The target is a DUF3558 domain-containing protein from Streptomyces.

Target sequence: MVMSACSNGNGEGEKKYTVPSALCEIKADPKLIDPFLPGGDSLAVKSSNPNGGTKRCDVTVDGKIAVREILVWWGDRETVATVAAAYAKTDDGKVTDDERYLYSGVGAVGKTSEACKSTEHPDQDLYGVVQVFAAGRSDPEAMKELIAAYIQGLEASAECG

Starting binder sequence: QQEERNKIHRMIAALEDAIDEMTQNGNADKKLLKQFKRLLELFQQKLNSGDYDYDSSIYEEAGFTKKQKKFLKEAYNKPHDEIEKILEKLQ

Here is the predicted structure of the unmutated complex.
Amino acid sequence: MVMSACSNGNGEGEKKYTVPSALCEIKADPKLIDPFLPGGDSLAVKSSNPNGGTKRCDVTVDGKIAVREILVWWGDRETVATVAAAYAKTDDGKVTDDERYLYSGVGAVGKTSEACKSTEHPDQDLYGVVQVFAAGRSDPEAMKELIAAYIQGLEASAECG
Amino acid sequence: QQEERNKIHRMIAALEDAIDEMTQNGNADKKLLKQFKRLLELFQQKLNSGDYDYDSSIYEEAGFTKKQKKFLKEAYNKPHDEIEKILEKLQ
Repeated sequence: MVMSACSNGNGEGEKKYTVPSALCEIKADPKLIDPFLPGGDSLAVKSSNPNGGTKRCDVTVDGKIAVREILVWWGDRETVATVAAAYAKTDDGKVTDDERYLYSGVGAVGKTSEACKSTEHPDQDLYGVVQVFAAGRSDPEAMKELIAAYIQGLEASAECG
Repeated sequence: QQEERNKIHRMIAALEDAIDEMTQNGNADKKLLKQFKRLLELFQQKLNSGDYDYDSSIYEEAGFTKKQKKFLKEAYNKPHDEIEKILEKLQ
């Protein structure tokens, strides 16, 4: 007999955790993050602020880093390619036609709109960076969607003013 | 000026990675970790002030030795992955 439906559910259900709809107070779409997350029992989110110009949001599964989201204030009049050169996982990245995003299968950089400004960060623009650490999770089309959503979340957040 | 600003940003990004890795390691050199955090602060201050001119005296201000300063001067003009490798040599 062919009905192996229960085995299919087990394969897809290897993620025994729920992806939250916000990561470090930035609105997130669980469906866009899901392709980059490994199977496991638990998911944890840890924020850090290593300096006044950078915040990091680490998504771990069973204690192992899977995805990192970074927001960084960078001096103005720069490009996503310039910023991407400072971050791992963006090698071989493709730049979108509007030049707002650079993405690979395992990482991306996006630039927020010019309306995103902060008096705490004069003459700087806010960028978002996504890095994937979970093995075997390269997906350029999913990454393009994820970085665009992360930038929209940043633009809607308290970081933008 | 704009190129120097970008070099400072790259050093900051690499220092953030090194600090994160050392913070996760229970056996990390606590003095070096403090020095990296201080150096990160000093580079951030240069960004905030708009003074992007290279001044290697910040390495002494962060408490690095003359020998360590030589490695840090080498790192300043390197791409991110090479900066990280040089920072590892200090560890």

Every structure and every verdict on binding here comes from computation, not experiment.

## Design 1: I12F and Q44D

The I12F/Q44D variant is predicted to bind far more weakly than the starting design, our first reference. Both mutations add contact: on the binder's first helix, F12 rests against target loop residues P50 and N51, and on its second, D44 meets target N51, which the old side chains only grazed. But binder R5 loses its salt bridge to target D76, and binder H9 and E16 lose hydrogen bonds. The closer fit may come at their expense.

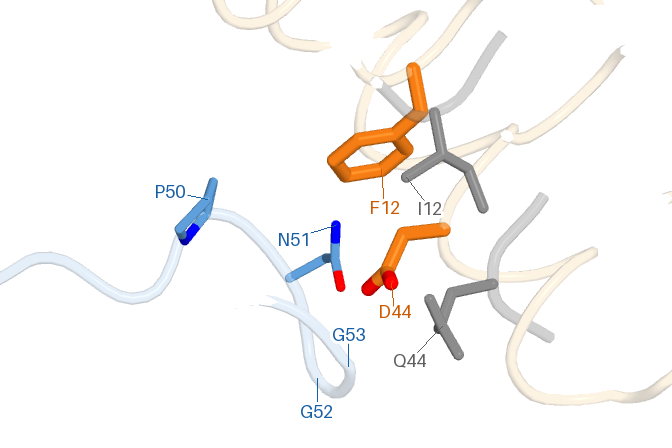
I12F and Q44D beside target P50 and N51, with old side chains gray, new ones orange and target residues blue. Throughout, dashed lines are the polar contacts of just the one model drawn; a bond that most other predictions lack is treated as absent in the text.

## Design 2: R5L and L40Y

With R5L and L40Y, predicted binding suffers badly. Binder R5, early in the first helix, formed salt bridges with target D76 and E78. Leucine has no charge to offer this acidic loop and touches target Q124 instead. On the second helix, Y40 gives up leucine's contact with target N51, and the binder shifts position. Either mutation could be responsible.

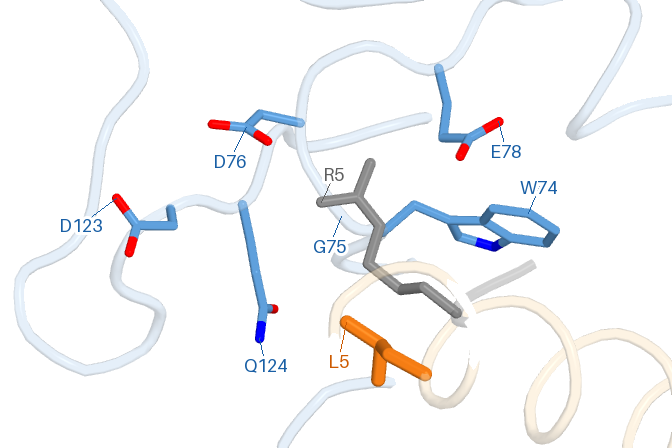
R5L near target D76, E78 and Q124.

## Design 3: Q2P and R5Q

Carrying Q2P and R5Q, the binder is expected to attach much less firmly. Proline cannot make the hydrogen bonds that binder Q2 made to target E78 and the R77 backbone. Binder Q5 bonds to the backbone of target G75, but the salt bridges are gone and the binder again moves. This arrangement seems to depend on polar links to that loop.

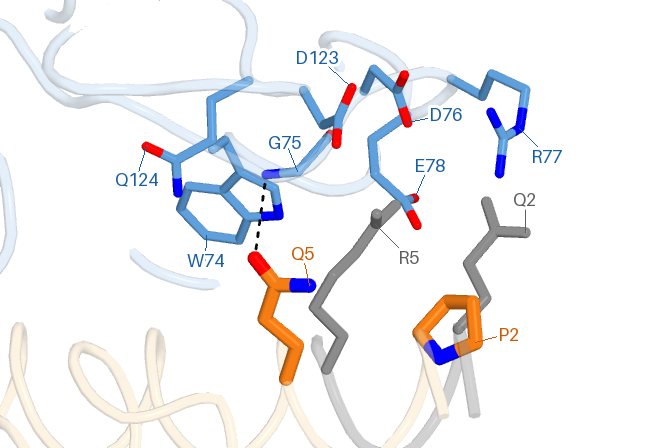
Q2P and R5Q near target G75, D76, R77 and E78.

## Design 4: Q2R and N6D

On this prediction, Q2R and N6D would leave binding about the same. Binder R2 keeps the bond to target R77's backbone and gains a salt bridge with target E78. Binder D6 still bonds to target W74, but puts a negative charge beside target E78, where asparagine had a hydrogen bond. Attraction and repulsion may cancel, and the reference stays.

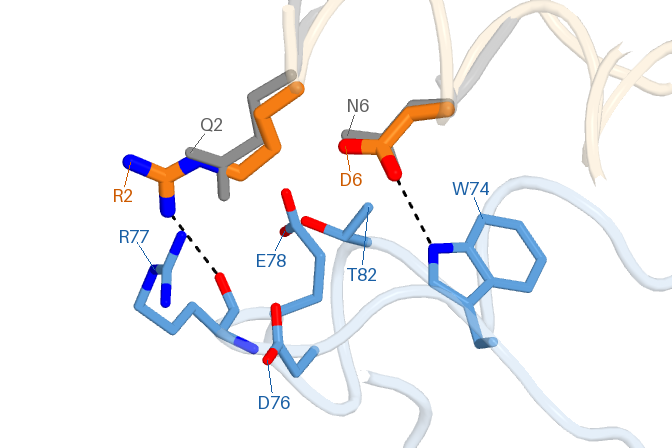
Q2R and N6D near target W74, R77 and E78.

## Design 5: N6L and N48D

The N6L/N48D variant outperforms the reference in predicted binding. Binder position 6 trades hydrogen bonds with target W74 and E78 for contact with target T82, A85 and A86, a helical patch of small side chains that plausibly suits leucine. On the second helix, D48 brushes target Q124, where asparagine had no lasting partner. Binder D17 also gains a salt bridge with target R68. Neither mutation can take sole credit, and both enter the new reference.

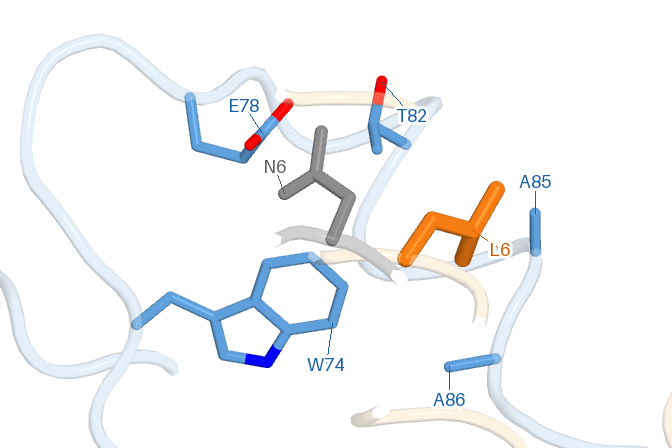
N6L among target W74, E78, T82, A85 and A86.

## Design 6: Q2R and A13D

With Q2R and A13D, predicted binding suffers severely, and no reliable complex emerges to explain why. In the reference, binder A13 sits midway along the first helix against target Y87. Q2R was tolerated alongside N6D, so suspicion falls on the aspartate. It lands one turn from binder D17, and the neighboring negative charges may be hard to accommodate.

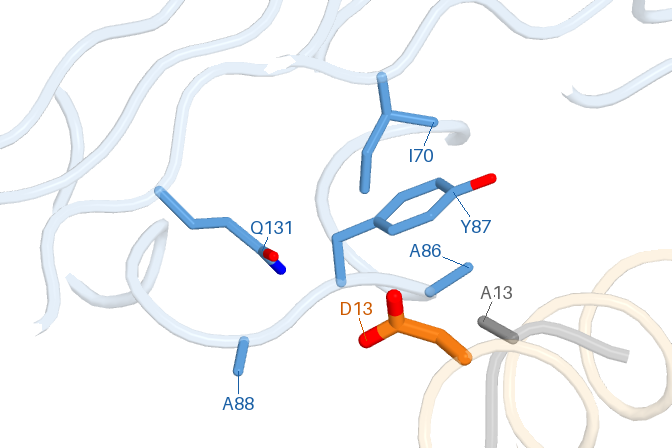
A13D near target Y87, A88 and Q131.

## Design 7: L6N and H80Q

Carrying L6N and H80Q, the binder is expected to attach about as firmly as the reference. Binder N6 recovers its hydrogen bonds to target W74 and E78. On the fifth helix, Q80 touches target A86 but lacks histidine's bond to its backbone. Unless the mutations offset each other, leucine is not essential at position 6, and N48D may have mattered more than its faint contact suggested. Neither new mutation is kept.

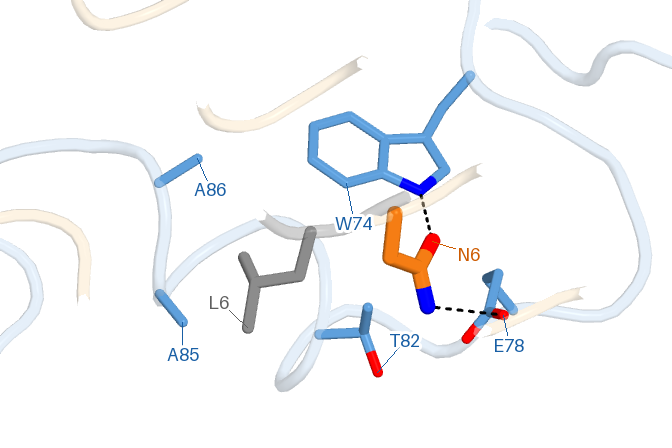
L6N near target W74, E78 and A86.

## Design 8: D17A and H80F

On this prediction, D17A and H80F would make binding far weaker, with no trustworthy placement of the binder. Alanine cannot supply binder D17's salt bridges to target strand residues R56 and R68, and offers little surface in return. Phenylalanine lacks the side-chain nitrogens that let binder H80 bond to the backbone of target A86. Either loss, or both, could matter.

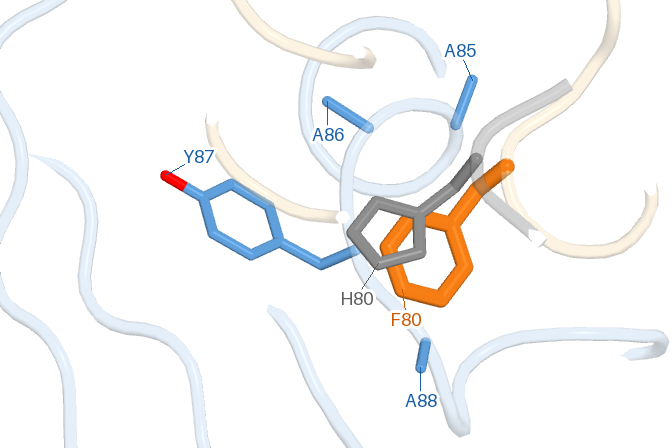
H80F near target A85, A86, Y87 and A88.

## Design 9: R5N and D17E

The R5N/D17E variant underperforms the reference in predicted binding. Binder N5 makes a hydrogen bond to target E78 where arginine made a salt bridge, and drops the contacts with target G75 and D76. The longer binder E17 pairs with target R68 but leaves R56 to binder D20. Since both target arginines still have partners, position 5 may be the costlier change.

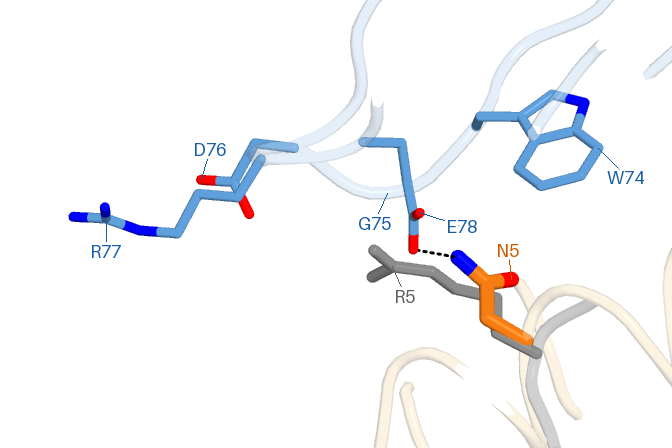
R5N beside target G75, D76 and E78.

## Design 10: A13D and D17I

With A13D and D17I, predicted binding improves, and the binder settles into a different position. Binder D13 keeps alanine's contact with target Y87 and adds hydrogen bonds to target Q131 and the A88 backbone. Binder I17 exchanges aspartate's salt bridges for a nonpolar contact with target F133. Binder Q24 reaches target K64, while binder Q2 and R5 lose their backbone bonds to the acidic loop.

A13D fared badly in design 6, with binder D17 and R2 present. Isoleucine may make it workable by removing the neighboring charge and supplying a hydrophobic anchor. This design becomes the reference.

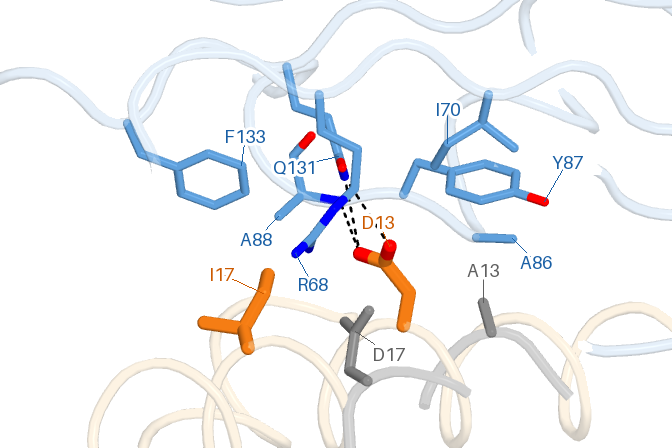
A13D and D17I near target R68, Y87, A88, Q131 and F133.

## Design 11: D13E and I17M

Carrying D13E and I17M, the binder is expected to attach much less firmly. Binder E13 still bonds to target Q131 but loses the A88 backbone bond, while binder M17 touches target A88 as well as F133. Binder Q24 and H80 also lose their bonds to the target backbone. Both swaps conserve chemistry, so the longer side chains probably upset a close fit.

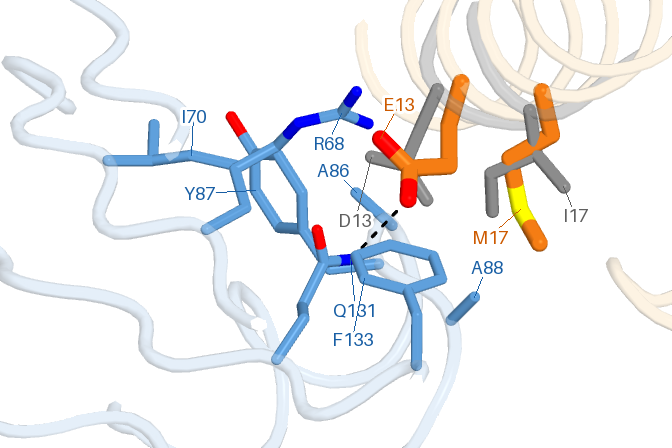
D13E and I17M near target A88, Q131 and F133.

## Design 12: L6F and E84K

On this prediction, L6F and E84K would make little difference to binding. Binder F6 keeps leucine's contacts with target W74, A85 and A86 and extends to T82, so there appears to be room for a ring. On the fifth helix, E84 only skimmed target A88 and K84 finds no regular partner, which may be why the charge reversal is tolerated. The reference stays.

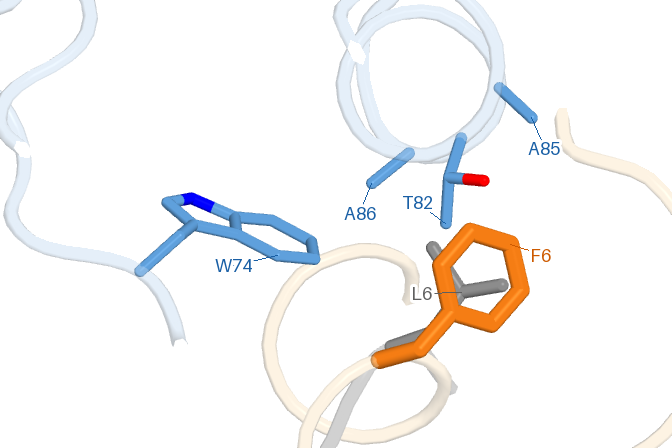
L6F among target W74, T82, A85 and A86.

## Design 13: Q2N and E84F

The Q2N/E84F variant roughly matches the reference in predicted binding. Binder N2 forms a hydrogen bond with target E78, which glutamine now only brushes, and binder F84 leans more fully on target A88. Both positions seem to lie at the rim, where extra contact adds little. Neither mutation carries forward.

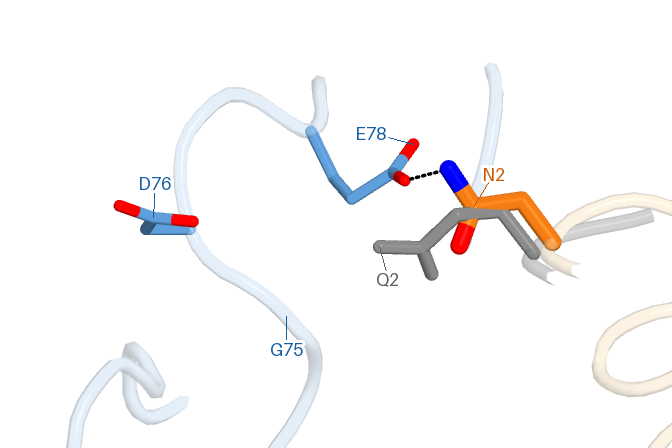
Q2N near target G75, D76 and E78.

## Design 14: H9V and D13L

With H9V and D13L, predicted binding suffers heavily, and the complex cannot be modelled with confidence. In the reference, binder H9 lies against target W74, which the shorter valine may struggle to reach. Leucine is close to aspartate in shape, but cannot make binder D13's side-chain hydrogen bonds. The two effects cannot be separated.

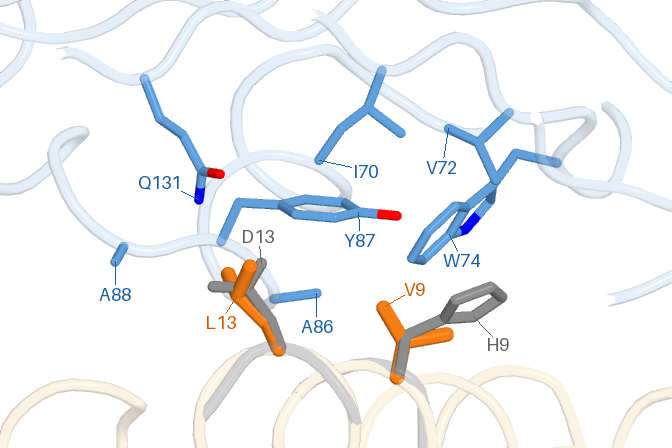
H9V and D13L laid onto the earlier design's pose, near target W74, Y87, A88 and Q131.

## Design 15: Q24M and D48L

Carrying Q24M and D48L, the binder is expected to attach far less firmly. Late in the first helix, M24 still touches target K64 but loses glutamine's bond to the I65 backbone. Likewise, binder L48 stays against target N51 without aspartate's bond to the G52 backbone. Binder Q44 loses its bond to target N51 too. Nonpolar contact seems a poor substitute where the target's backbone offers hydrogen bonds.

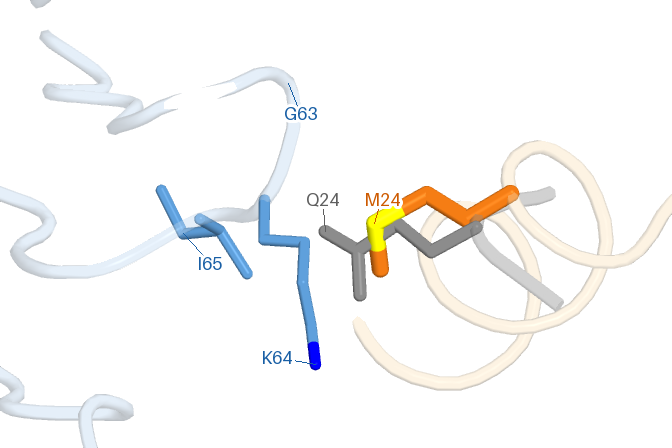
Q24M beside target G63, K64 and I65.

## Design 16: R5I and L6M

On this prediction, R5I and L6M would leave binding essentially unchanged. Binder M6 covers target W74, A85 and A86 just as leucine does, and binder I5 makes no lasting contact. Replacing R5 accompanied losses earlier, but since design 10 it has only grazed the target, so there is probably little left to lose. The reference stays.

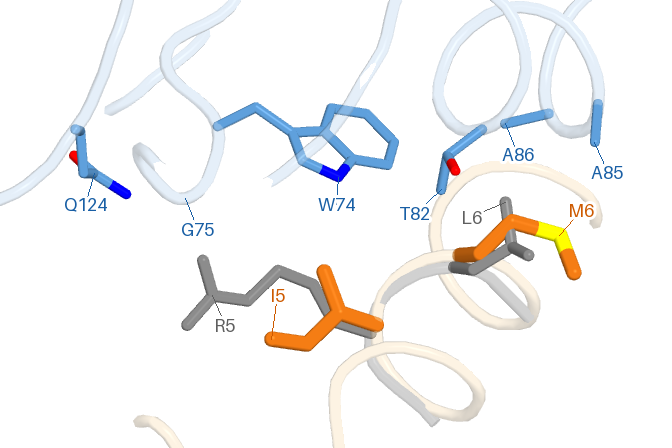
R5I and L6M near target W74, G75, A85 and A86.

## Design 17: D13S and D20Q

The D13S/D20Q variant falls far short of the reference in predicted binding. Binder S13 bonds to the backbone of target A86, abandoning target A88 and Q131. Binder Q20 still rests against target I65, but its salt bridge with target R68 becomes an ordinary hydrogen bond. Binder Q24 and Q44 lose hydrogen bonds as well. Either mutation could have loosened the interface.

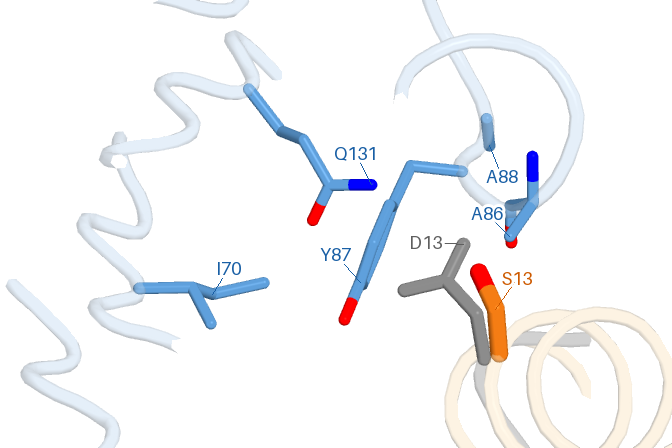
D13S near target A86, Y87, A88 and Q131.

## Design 18: D20N and Q44E

With D20N and Q44E, predicted binding is about the same. Binder N20 loses the salt bridge with target R68, but binder E16 picks one up. Binder E44 keeps glutamine's contacts with target P50 and N51 and adds a salt bridge with target R56. Acids may be able to share this work, which also points to D13S as the likelier problem in design 17. The reference stays.

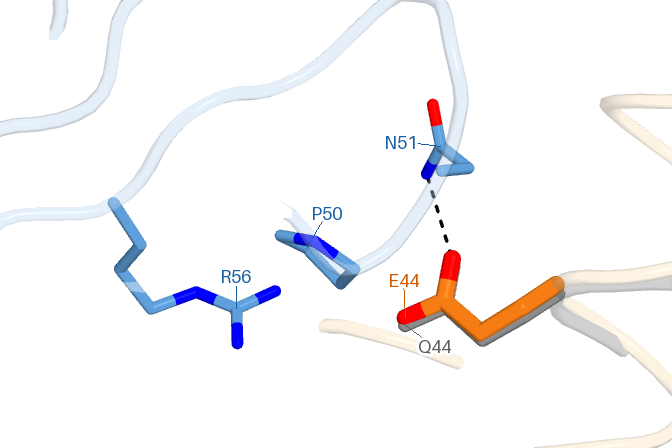
Q44E near target P50, N51 and R56.

## What this target wants

The best design overall is design 10, which carries N6L, A13D, D17I and N48D. Its interface is modelled with confidence, and it is predicted to bind far better than the start.

Final binder sequence: QQEERLKIHRMIDALEIAIDEMTQNGNADKKLLKQFKRLLELFQQKLDSGDYDYDSSIYEEAGFTKKQKKFLKEAYNKPHDEIEKILEKLQ

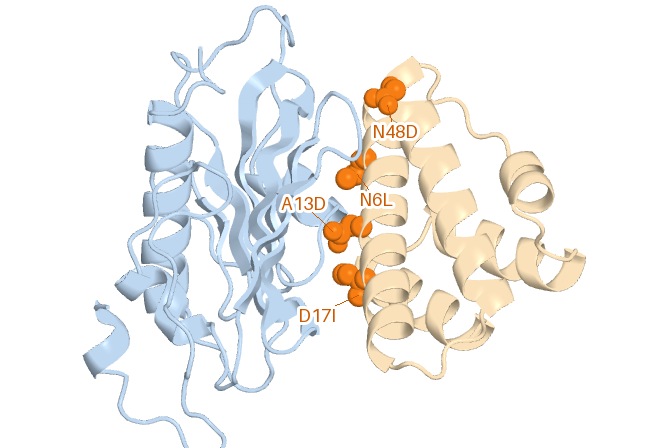
The whole final complex, with the target pale blue, the binder pale orange and side chains that differ from the start as orange spheres.

The predictions favor an interface centered on the binder's first helix, with a short aspartate at 13 bonding to target Q131 and the A88 backbone, and isoleucine at 17 against target F133. These work as a pair, and every later design that altered D13 fared much worse, though always with a second mutation. Near target W74, the predictions favor keeping binder H9, while binder position 6 accepts leucine, methionine or phenylalanine.

Around that center, they favor polar side chains that bond to the target's backbone: binder Q24 to target I65, binder D48 to target G52 and binder H80 to target A88. Binder position 44 takes glutamine or glutamate beside target N51. Target R56 and R68 appear to want acidic partners, which binder positions 16, 20 and 44 can supply. Binder positions 2, 5 and 84 look tolerant in the final arrangement.

The changes to avoid, on these predictions, are lengthening binder residues 13 and 17 together, putting aspartate at both, and trading the backbone hydrogen bonds for purely nonpolar contact.